# Side-chain replacements in a minibinder against YdiU

The target was the cytoplasmic protein YdiU from Enterobacteriaceae.

Target sequence: MWNLQRLAQTLSPFVAVDGLNEALDSYQQVLLTHYGQRMRQKLGFMTELKEDNALLNELFSLMARERSDYTRTFRMLSLTEQHSAASPLRDEFIDRAAFDDWFARYRGRLQQDEITDNERQQLMQSVNPALVLRNWLAQRAIEAVQKRVI

Starting minibinder sequence: SREEIARLRRRFLRELIELALSAGEETFEIALPYYWMVSQAAKDPDISPEAVERKIQRAIAWIEEQLQ

Predicted starting complex, target first:
Amino acid sequence: MWNLQRLAQTLSPFVAVDGLNEALDSYQQVLLTHYGQRMRQKLGFMTELKEDNALLNELFSLMARERSDYTRTFRMLSLTEQHSAASPLRDEFIDRAAFDDWFARYRGRLQQDEITDNERQQLMQSVNPALVLRNWLAQRAIEAVQKRVI
Amino acid sequence: SREEIARLRRRFLRELIELALSAGEETFEIALPYYWMVSQAAKDPDISPEAVERKIQRAIAWIEEQLQ
Repeated sequence: MWNLQRLAQTLSPFVAVDGLNEALDSYQQVLLTHYGQRMRQKLGFMTELKEDNALLNELFSLMARERSDYTRTFRMLSLTEQHSAASPLRDEFIDRAAFDDWFARYRGRLQQDEITDNERQQLMQSVNPALVLRNWLAQRAIEAVQKRVI
Repeated sequence: SREEIARLRRRFLRELIELALSAGEETFEIALPYYWMVSQAAKDPDISPEAVERKIQRAIAWIEEQLQ
């Protein structure tokens, strides 16, 4: 992941407003480029196709509507068998028809790469953790704000 | 209008960076998908600043839900 400490140095309170805006614009461009590459890895894509961004956007739209857990959803996607319509992830969606439509396109995309399901699963799991301790992160953020004010 | 959208996106990114600095870089990784979704929507030349702001507010709400 890109190092946030480099960006924090750019956001120093001593940087002029115009310089801050330029730094944020530059960081945004680099961030979105690296994030796109990272998300292809998380989806299990070994190549880059033009349809990849649309497929990712549609997944996020489904997840937002369904209030899906980000970490769990991507971890469970690693279990996909590219030639099988069956997925345990399907039960996480109320709108199963929308999931089925997206999932068929996702499997078709996986079939464009020359990689076995076992190889893809190993690679996906290396970048998609099974668990993130989100509650601890939220509590630490609350505590840090309280200490800073007091 | 395009300038206002750029200001809204900079504000959103700044808020996410501040959250990550206070709560750790893992928080930023959880927030990135939602920032990316807003950024893709903002590329629509016809989108209004009000629509972008609504998307940002929805994104913030979902990020907060993921952090609970």

All structures and binding effects described here were computed, and none was measured.

## Trial 1: Y35W/W36S

With Y35W/W36S, predicted binding was reduced relative to the starting design. The replacements enlarged one aromatic side chain in binder helix 2 and exchanged its neighbor for a small polar one. Neither design could be placed reliably on YdiU, so contacts could not explain the difference. The starting sequence remained the working design.

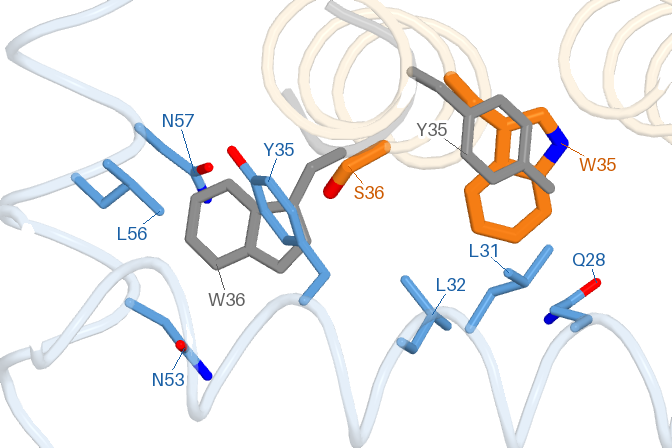
Y35W/W36S near target Q28, L32, Y35 and N57, with old side chains in gray, new ones in orange and target residues in blue. Here and below, any dashes link polar atoms that lie close in one sampled model; a bond that most other predictions lack is treated as absent in the text.

## Trial 2: E29Q/P33M

E29Q/P33M was predicted to boost binding greatly and became the working design. The binder now took a defined position, in which helix 2 set Q29 against target Y70 and A130, and M33 against target F60 and M63. Removing proline may have steadied the helix while methionine supplied a flexible hydrophobic contact. Losing the charge at position 29 could also have helped, and neither replacement was tested alone.

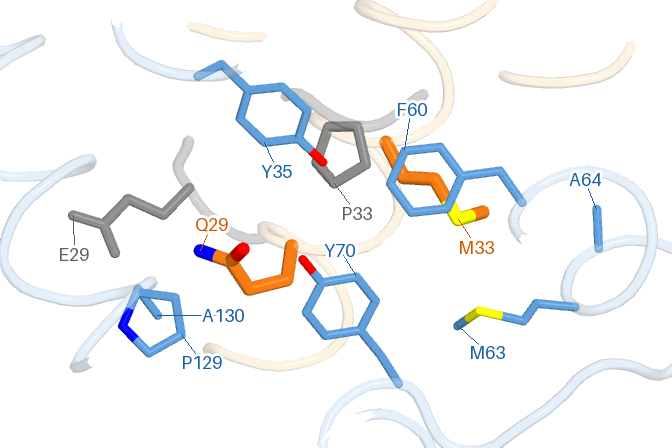
E29Q/P33M with target F60, M63, Y70 and A130.

## Trial 3: F28D/M37T

F28D/M37T came out far behind in the prediction and lost its defined placement. In helix 2 of the working design, F28 lay against target R134, and M37 against target F60 and S61. Aspartate might in principle have paired with the arginine, but the result suggested that a broad nonpolar side chain mattered more at one or both positions.

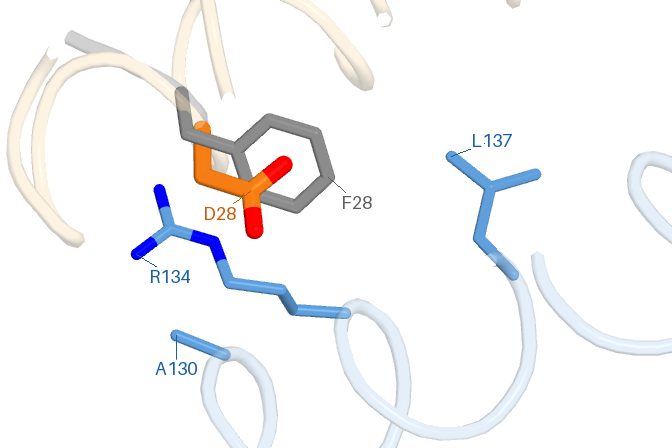
F28D laid onto the earlier design's pose, beside target A130, R134 and L137.

## Trial 4: R10G/Q29W

R10G/Q29W was predicted to bind much more weakly, and no reliable complex emerged. R10 in binder helix 1 had formed a salt bridge with target D25 and touched target N21, contacts that a residue without a side chain could not reproduce. Tryptophan may also have been too bulky for the space that binder Q29 occupied by target Y70 and A130.

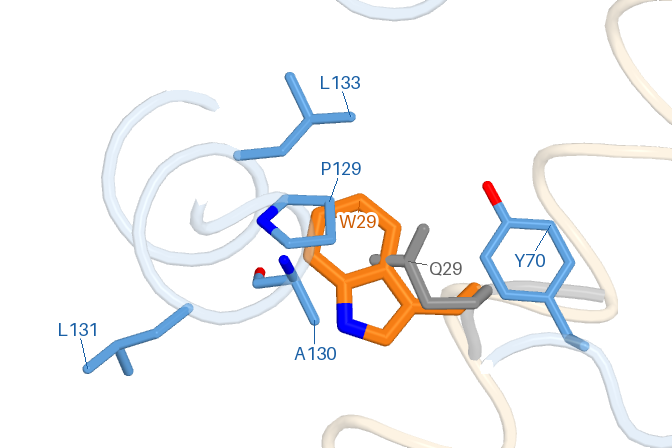
Q29W overlaid on the earlier design's pose, among target Y70, P129, A130 and L133.

## Trial 5: Q29G/L32M

Q29G/L32M left predicted binding about unchanged and was not kept. Binder G29 only grazed target Y35 and Y70, while M32 retained the leucine's contacts with target L31 and Y35 but not L133. The binder shifted, bringing its R14 to target V15 and its I17 to target L11, and breaking the hydrogen bond from its E26 to the target Y70 backbone. Gains and losses may have cancelled.

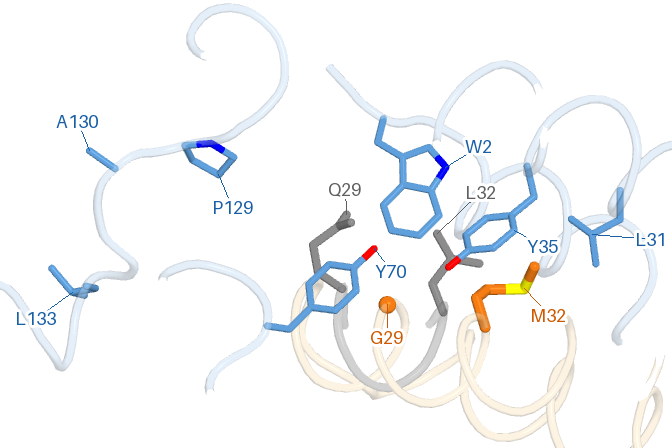
Q29G/L32M with target L31, Y35, Y70 and L133.

## Trial 6: R9H/R14M

R9H/R14M came out roughly level in the prediction, so the working design stood. In binder helix 1, H9 preserved the hydrogen bond to target Q28 and also rested against that residue, while M14 met target L24 as the arginine had. Binder A20 gained contact with target R134. Neither arginine's charge appeared essential.

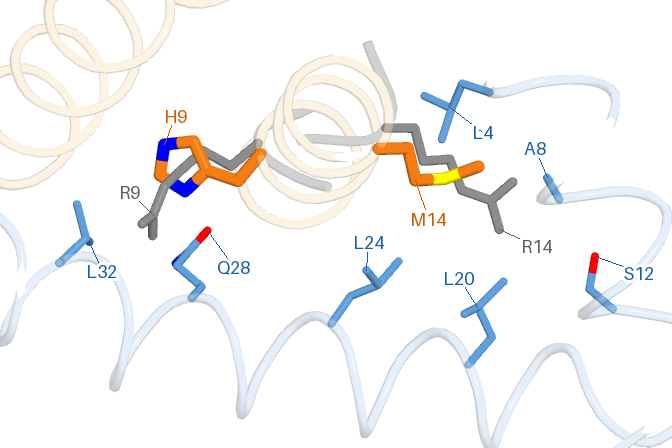
R9H/R14M near target L20, L24 and Q28.

## Trial 7: W36F/M37Y

After W36F/M37Y, predicted binding was sharply reduced and the binder's position became uncertain. Binder W36 had spread across target Y35, N53, L56, N57 and F60, with M37 alongside on target F60 and S61. Phenylalanine may have covered too little of this surface, or the rigid tyrosine ring may have fitted poorly where methionine could bend.

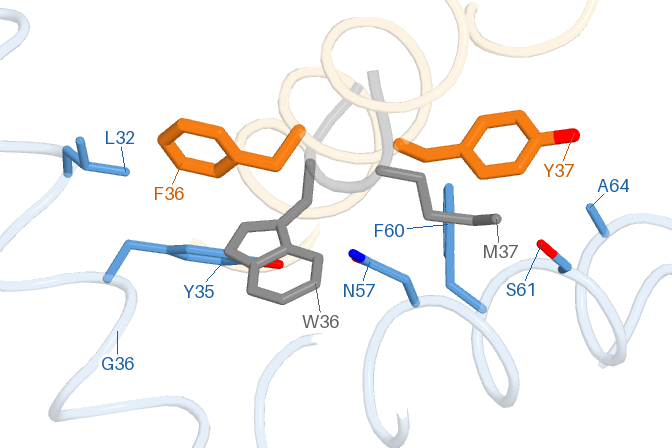
W36F/M37Y with target Y35, N57, F60 and S61.

## Trial 8: M33I/Y35I

M33I/Y35I was predicted to diminish binding severely, leaving no dependable pose. Binder M33 had contacted target F60 and M63, and binder Y35 had hydrogen-bonded to target Q28 while lying against target L31 and L32. Isoleucine is hydrophobic too, but it branches next to the backbone, which may have compromised helix 2 or its fit to the target.

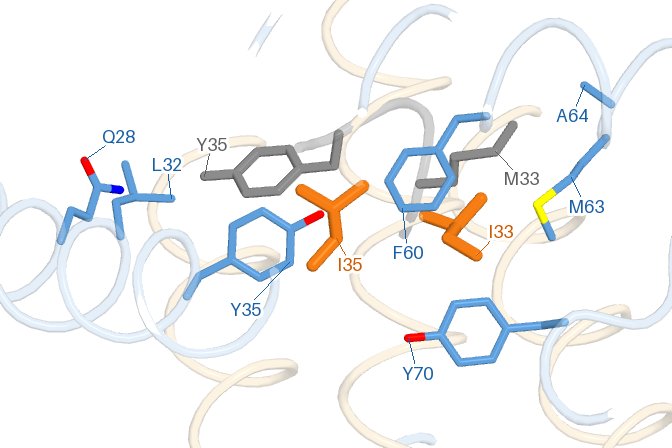
M33I/Y35I beside target Q28, L32, F60 and M63.

## Trial 9: E26A/L32F

E26A/L32F fell far behind the working design in the prediction and could not be placed with confidence. Alanine removed the carboxylate of binder E26, a residue that had hydrogen-bonded to target T71 and the backbone of target Y70. Phenylalanine, meanwhile, may have crowded the site that binder L32 filled among target L31, Y35 and L133.

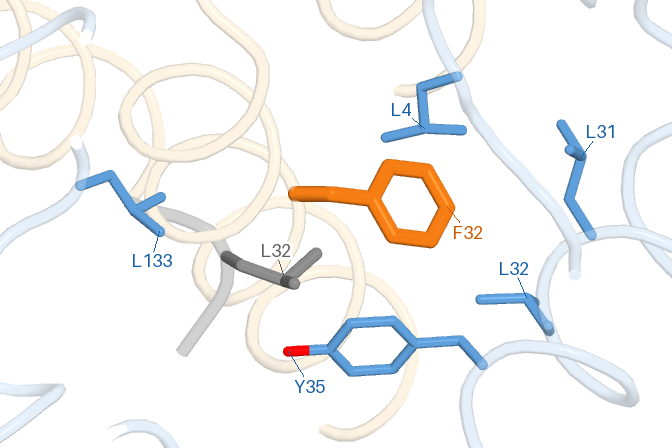
L32F with target L31, Y35 and L133.

## Trial 10: I30L/M33L

I30L/M33L was predicted to bind far more weakly, with no settled position on YdiU. Binder I30 had leaned on target Y70, and M33 on target F60 and M63. Both replacements preserved hydrophobic character, so side-chain shape or reach probably mattered on this face of helix 2, though the loss could not be assigned to either position.

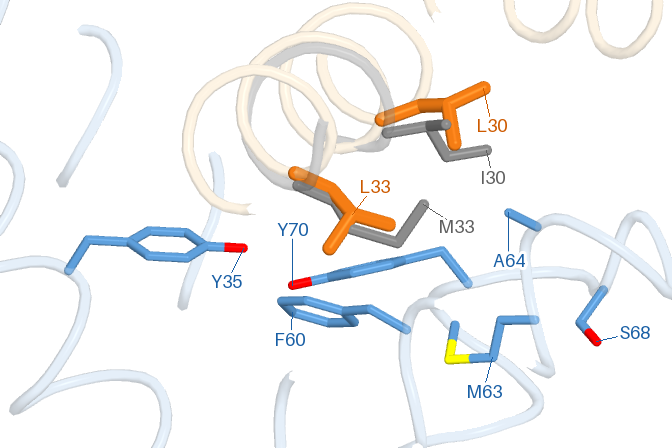
I30L/M33L laid onto the earlier design's pose, near target F60, M63 and Y70.

## Trial 11: L21E/L32M

With L21E/L32M, predicted binding was improved, and both replacements entered the working design. Position 21 in binder helix 1 made no persistent target contact before or after. Binder M32 kept the leucine's contacts with target Y35 and L133 and exchanged target L31 for A130, perhaps because an unbranched chain fitted more easily. However, L32M had brought no net gain alongside Q29G, so it could not take sole credit.

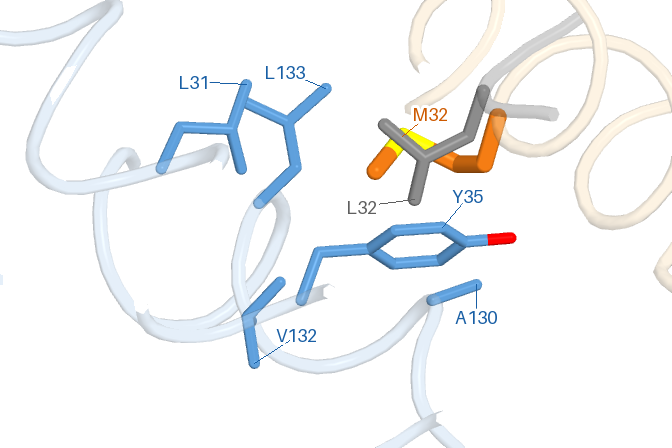
L32M among target L31, Y35, A130 and L133.

## Trial 12: E26Y/M37V

E26Y/M37V greatly reduced predicted binding, and the complex was no longer well defined. Binder E26 had hydrogen-bonded to target T71 and the Y70 backbone, an arrangement that a bulky tyrosine was unlikely to reproduce. Valine, like threonine earlier, was shorter than binder M37 and branched near the backbone, so it may have failed to reach target F60 and S61.

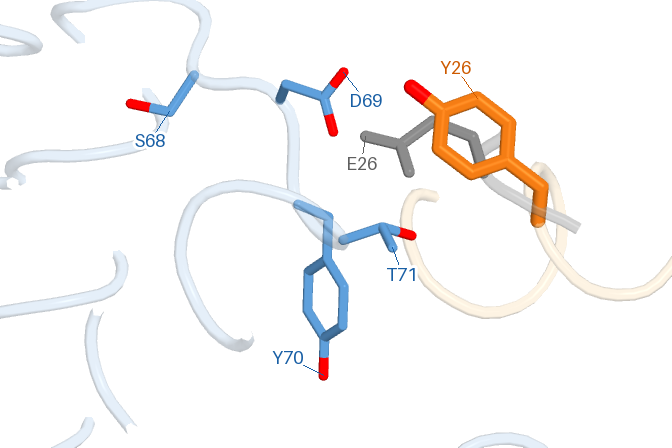
E26Y superimposed on the earlier design's pose, with target D69, Y70 and T71.

## Trial 13: R10M/M32R

R10M/M32R was predicted to diminish binding heavily and yielded no trustworthy placement. Methionine could not replace the salt bridge from binder R10 to target D25. Arginine introduced a charge where binder M32 had sat among target Y35, A130 and L133. Either the lost ion pair or a charge in that largely nonpolar site could have accounted for the result.

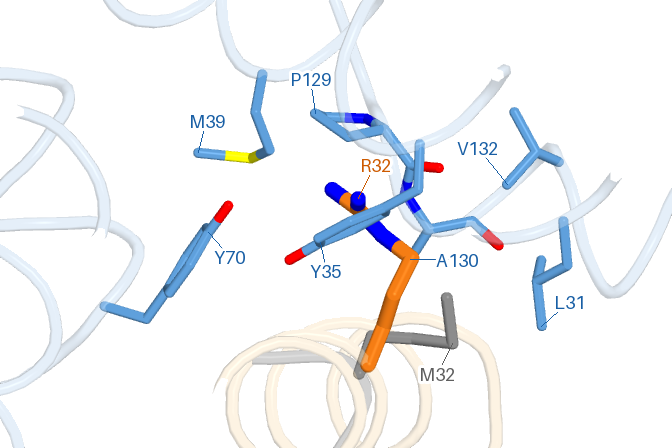
M32R laid onto the earlier design's pose, near target L31, Y35 and A130.

## Trial 14: A20S/Y35L

A20S/Y35L came out ahead in the prediction and was carried forward. In binder helix 1, A20 had only brushed target R134 and L137, and S20 just brushed R134. Binder L35 still met target L32 but gave up the tyrosine's contact with target L31 and its hydrogen bond to target Q28. Binder Y34 also left target A64. These losses did not explain the gain, but they indicated that the tyrosine's hydrogen bond was dispensable.

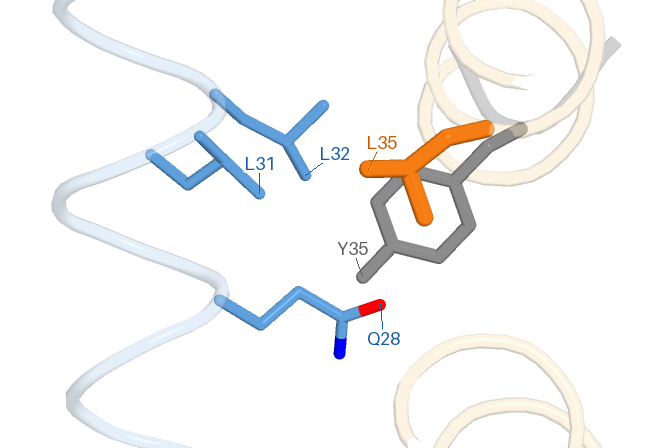
Y35L with target Q28, L31 and L32.

## Trial 15: I17L/V52T

Under I17L/V52T, predicted binding was essentially unchanged, and the pair was not adopted. Binder L17 lay against target L137 just as isoleucine had, and position 52 in helix 3 had no lasting target contact in either form. New contacts from binder R14 to target Q5 and from binder E21 to target M1 brought no evident advantage.

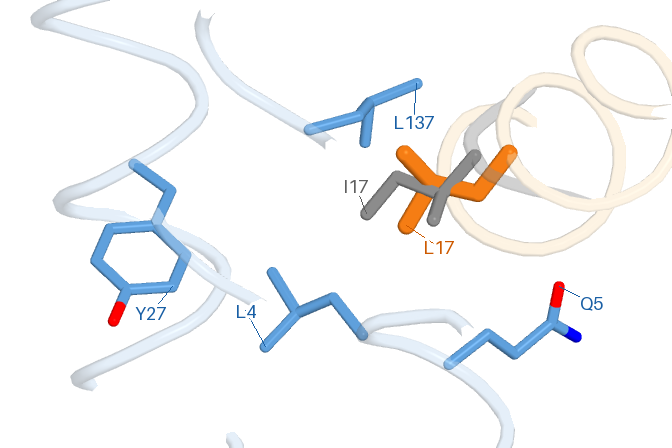
I17L beside target L4, Q5, Y27 and L137.

## Trial 16: Q57R/Q66R

Q57R/Q66R was predicted to bind about as tightly as the working design, which stayed in place. Both positions lay in binder helix 3, and neither engaged YdiU consistently as glutamine or arginine, which probably explained the tolerance. A salt bridge appeared between binder E25 and target R134 without a clear benefit.

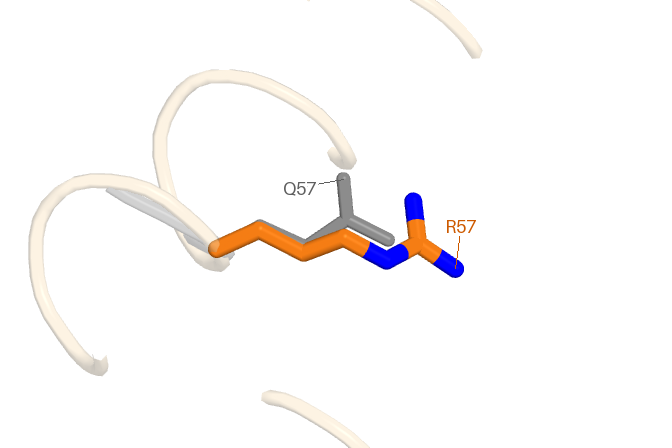
Q57R, with no target residue near enough to be drawn.

## Trial 17: E21D/E26Q

With E21D/E26Q, predicted binding was strongly reduced. Binder D21 made only glancing contact with target Q5, while Q26 skimmed target D69 and Y70 without the glutamate's hydrogen bonds. The binder shifted, bringing its W62 and E65 to target R67 but losing contacts from its E25 to target N128, F28 to target A130 and S39 to target L32. Binder E26 had sat near the like charge of target D69, yet its hydrogen bonds may have outweighed that repulsion.

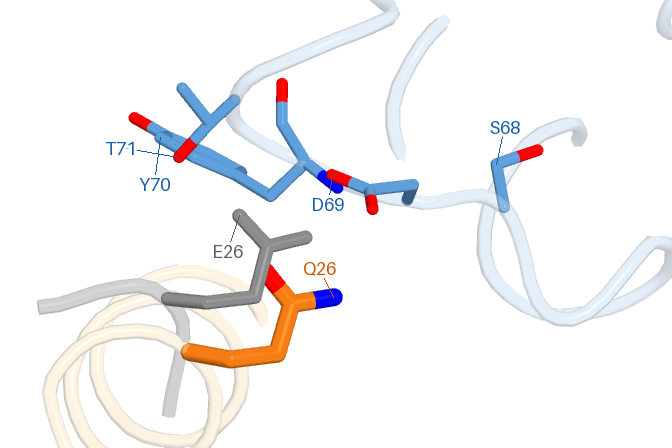
E26Q with target S68, D69, Y70 and T71.

## Trial 18: S20A/F28L

S20A/F28L finished far behind in the prediction and adopted a different pose. Binder F28 had rested on target A130 and R134, whereas L28 met target H34 and Y35. Binder A20 also touched target H34, and its backbone hydrogen-bonded to target R38. Since earlier working designs had carried A20, loss of the aromatic ring was the likelier cause, although it was not isolated.

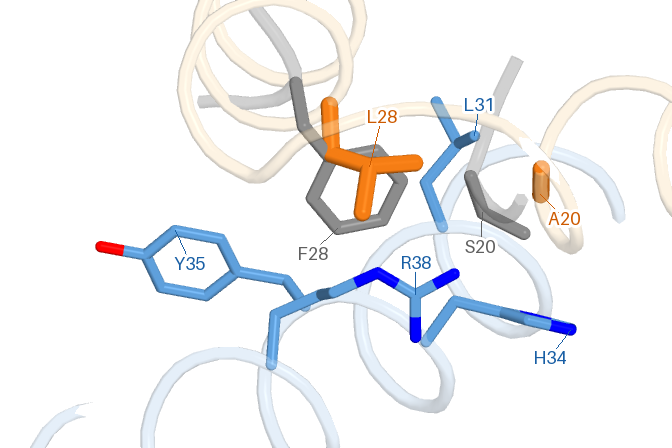
S20A/F28L with the old binder laid onto the new pose, near target H34, Y35 and R38.

## Trial 19: I17Q/L35G

I17Q/L35G was predicted to bind much more weakly and had no reliable orientation. Glutamine put a polar group where binder I17 had met target L137, and glycine removed the side chain that had rested on target L32. Lost hydrophobic contact was a plausible cause, possibly compounded by glycine loosening helix 2.

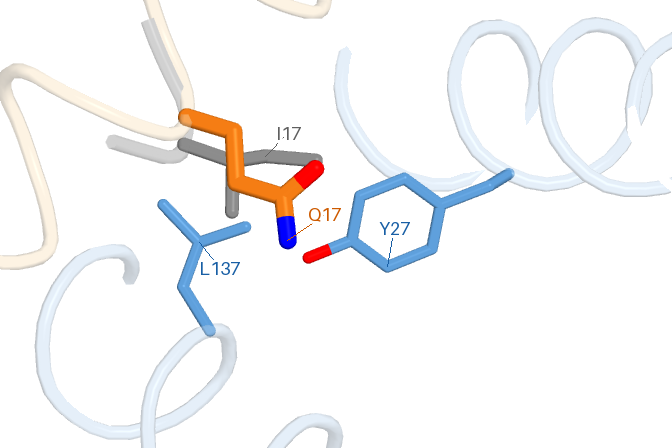
I17Q overlaid on the earlier design's pose, with target Y27 and L137.

## The final design: A20S/L21E/E29Q/L32M/P33M/Y35L

The best design overall combined the replacements from trials 2, 11 and 14. It was predicted to bind far more tightly than the starting design, through a confidently modelled interface.

Final sequence: SREEIARLRRRFLRELIELSESAGEETFQIAMMYLWMVSQAAKDPDISPEAVERKIQRAIAWIEEQLQ

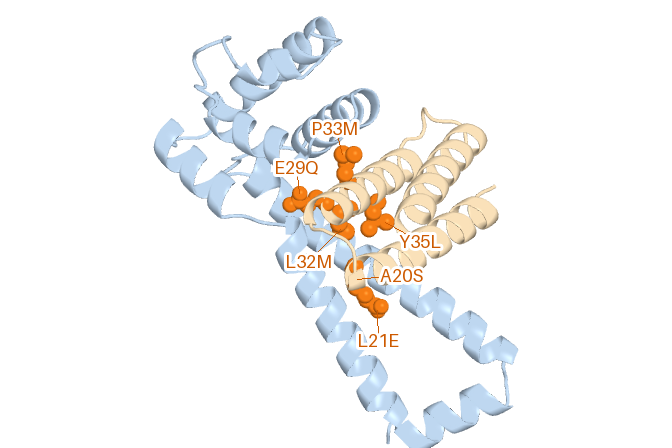
The whole final complex, with the target in pale blue, the binder in pale orange and side chains that differ from the start as orange spheres.

## What the predictions favored against YdiU

Binder helix 2 carried most of the interface. Because replacements came in pairs, the preferences at single positions remained inferences. The predictions favored flexible methionines at binder positions 33 and 37 over target F60 and A64, and another at 32 against target Y35 and L133. They also favored large aromatic side chains, with binder W36 spanning target Y35, L56 and F60, and binder F28 on target A130 and R134. Leucine sufficed at binder position 35, and either isoleucine or leucine served at 17 against target L137.

The favored polar contacts were binder R10 paired with target D25, and binder E26 hydrogen-bonded to target Y70 and T71. Binder Q29 met those same two residues, although glycine there was tolerated together with L32M. Binder positions 9, 14, 52, 57 and 66 accepted the replacements tried with little predicted effect.

The predictions disfavored pairs that removed the charge of binder R10 or E26, shrank F28 or W36, replaced M33 or M37, or put phenylalanine or arginine at position 32. Proline at 33, tryptophan at 29, and glycine or isoleucine at 35 also appeared only in designs that fared poorly. Along the contact face of helix 2, even chemically conservative replacements could carry a large predicted cost.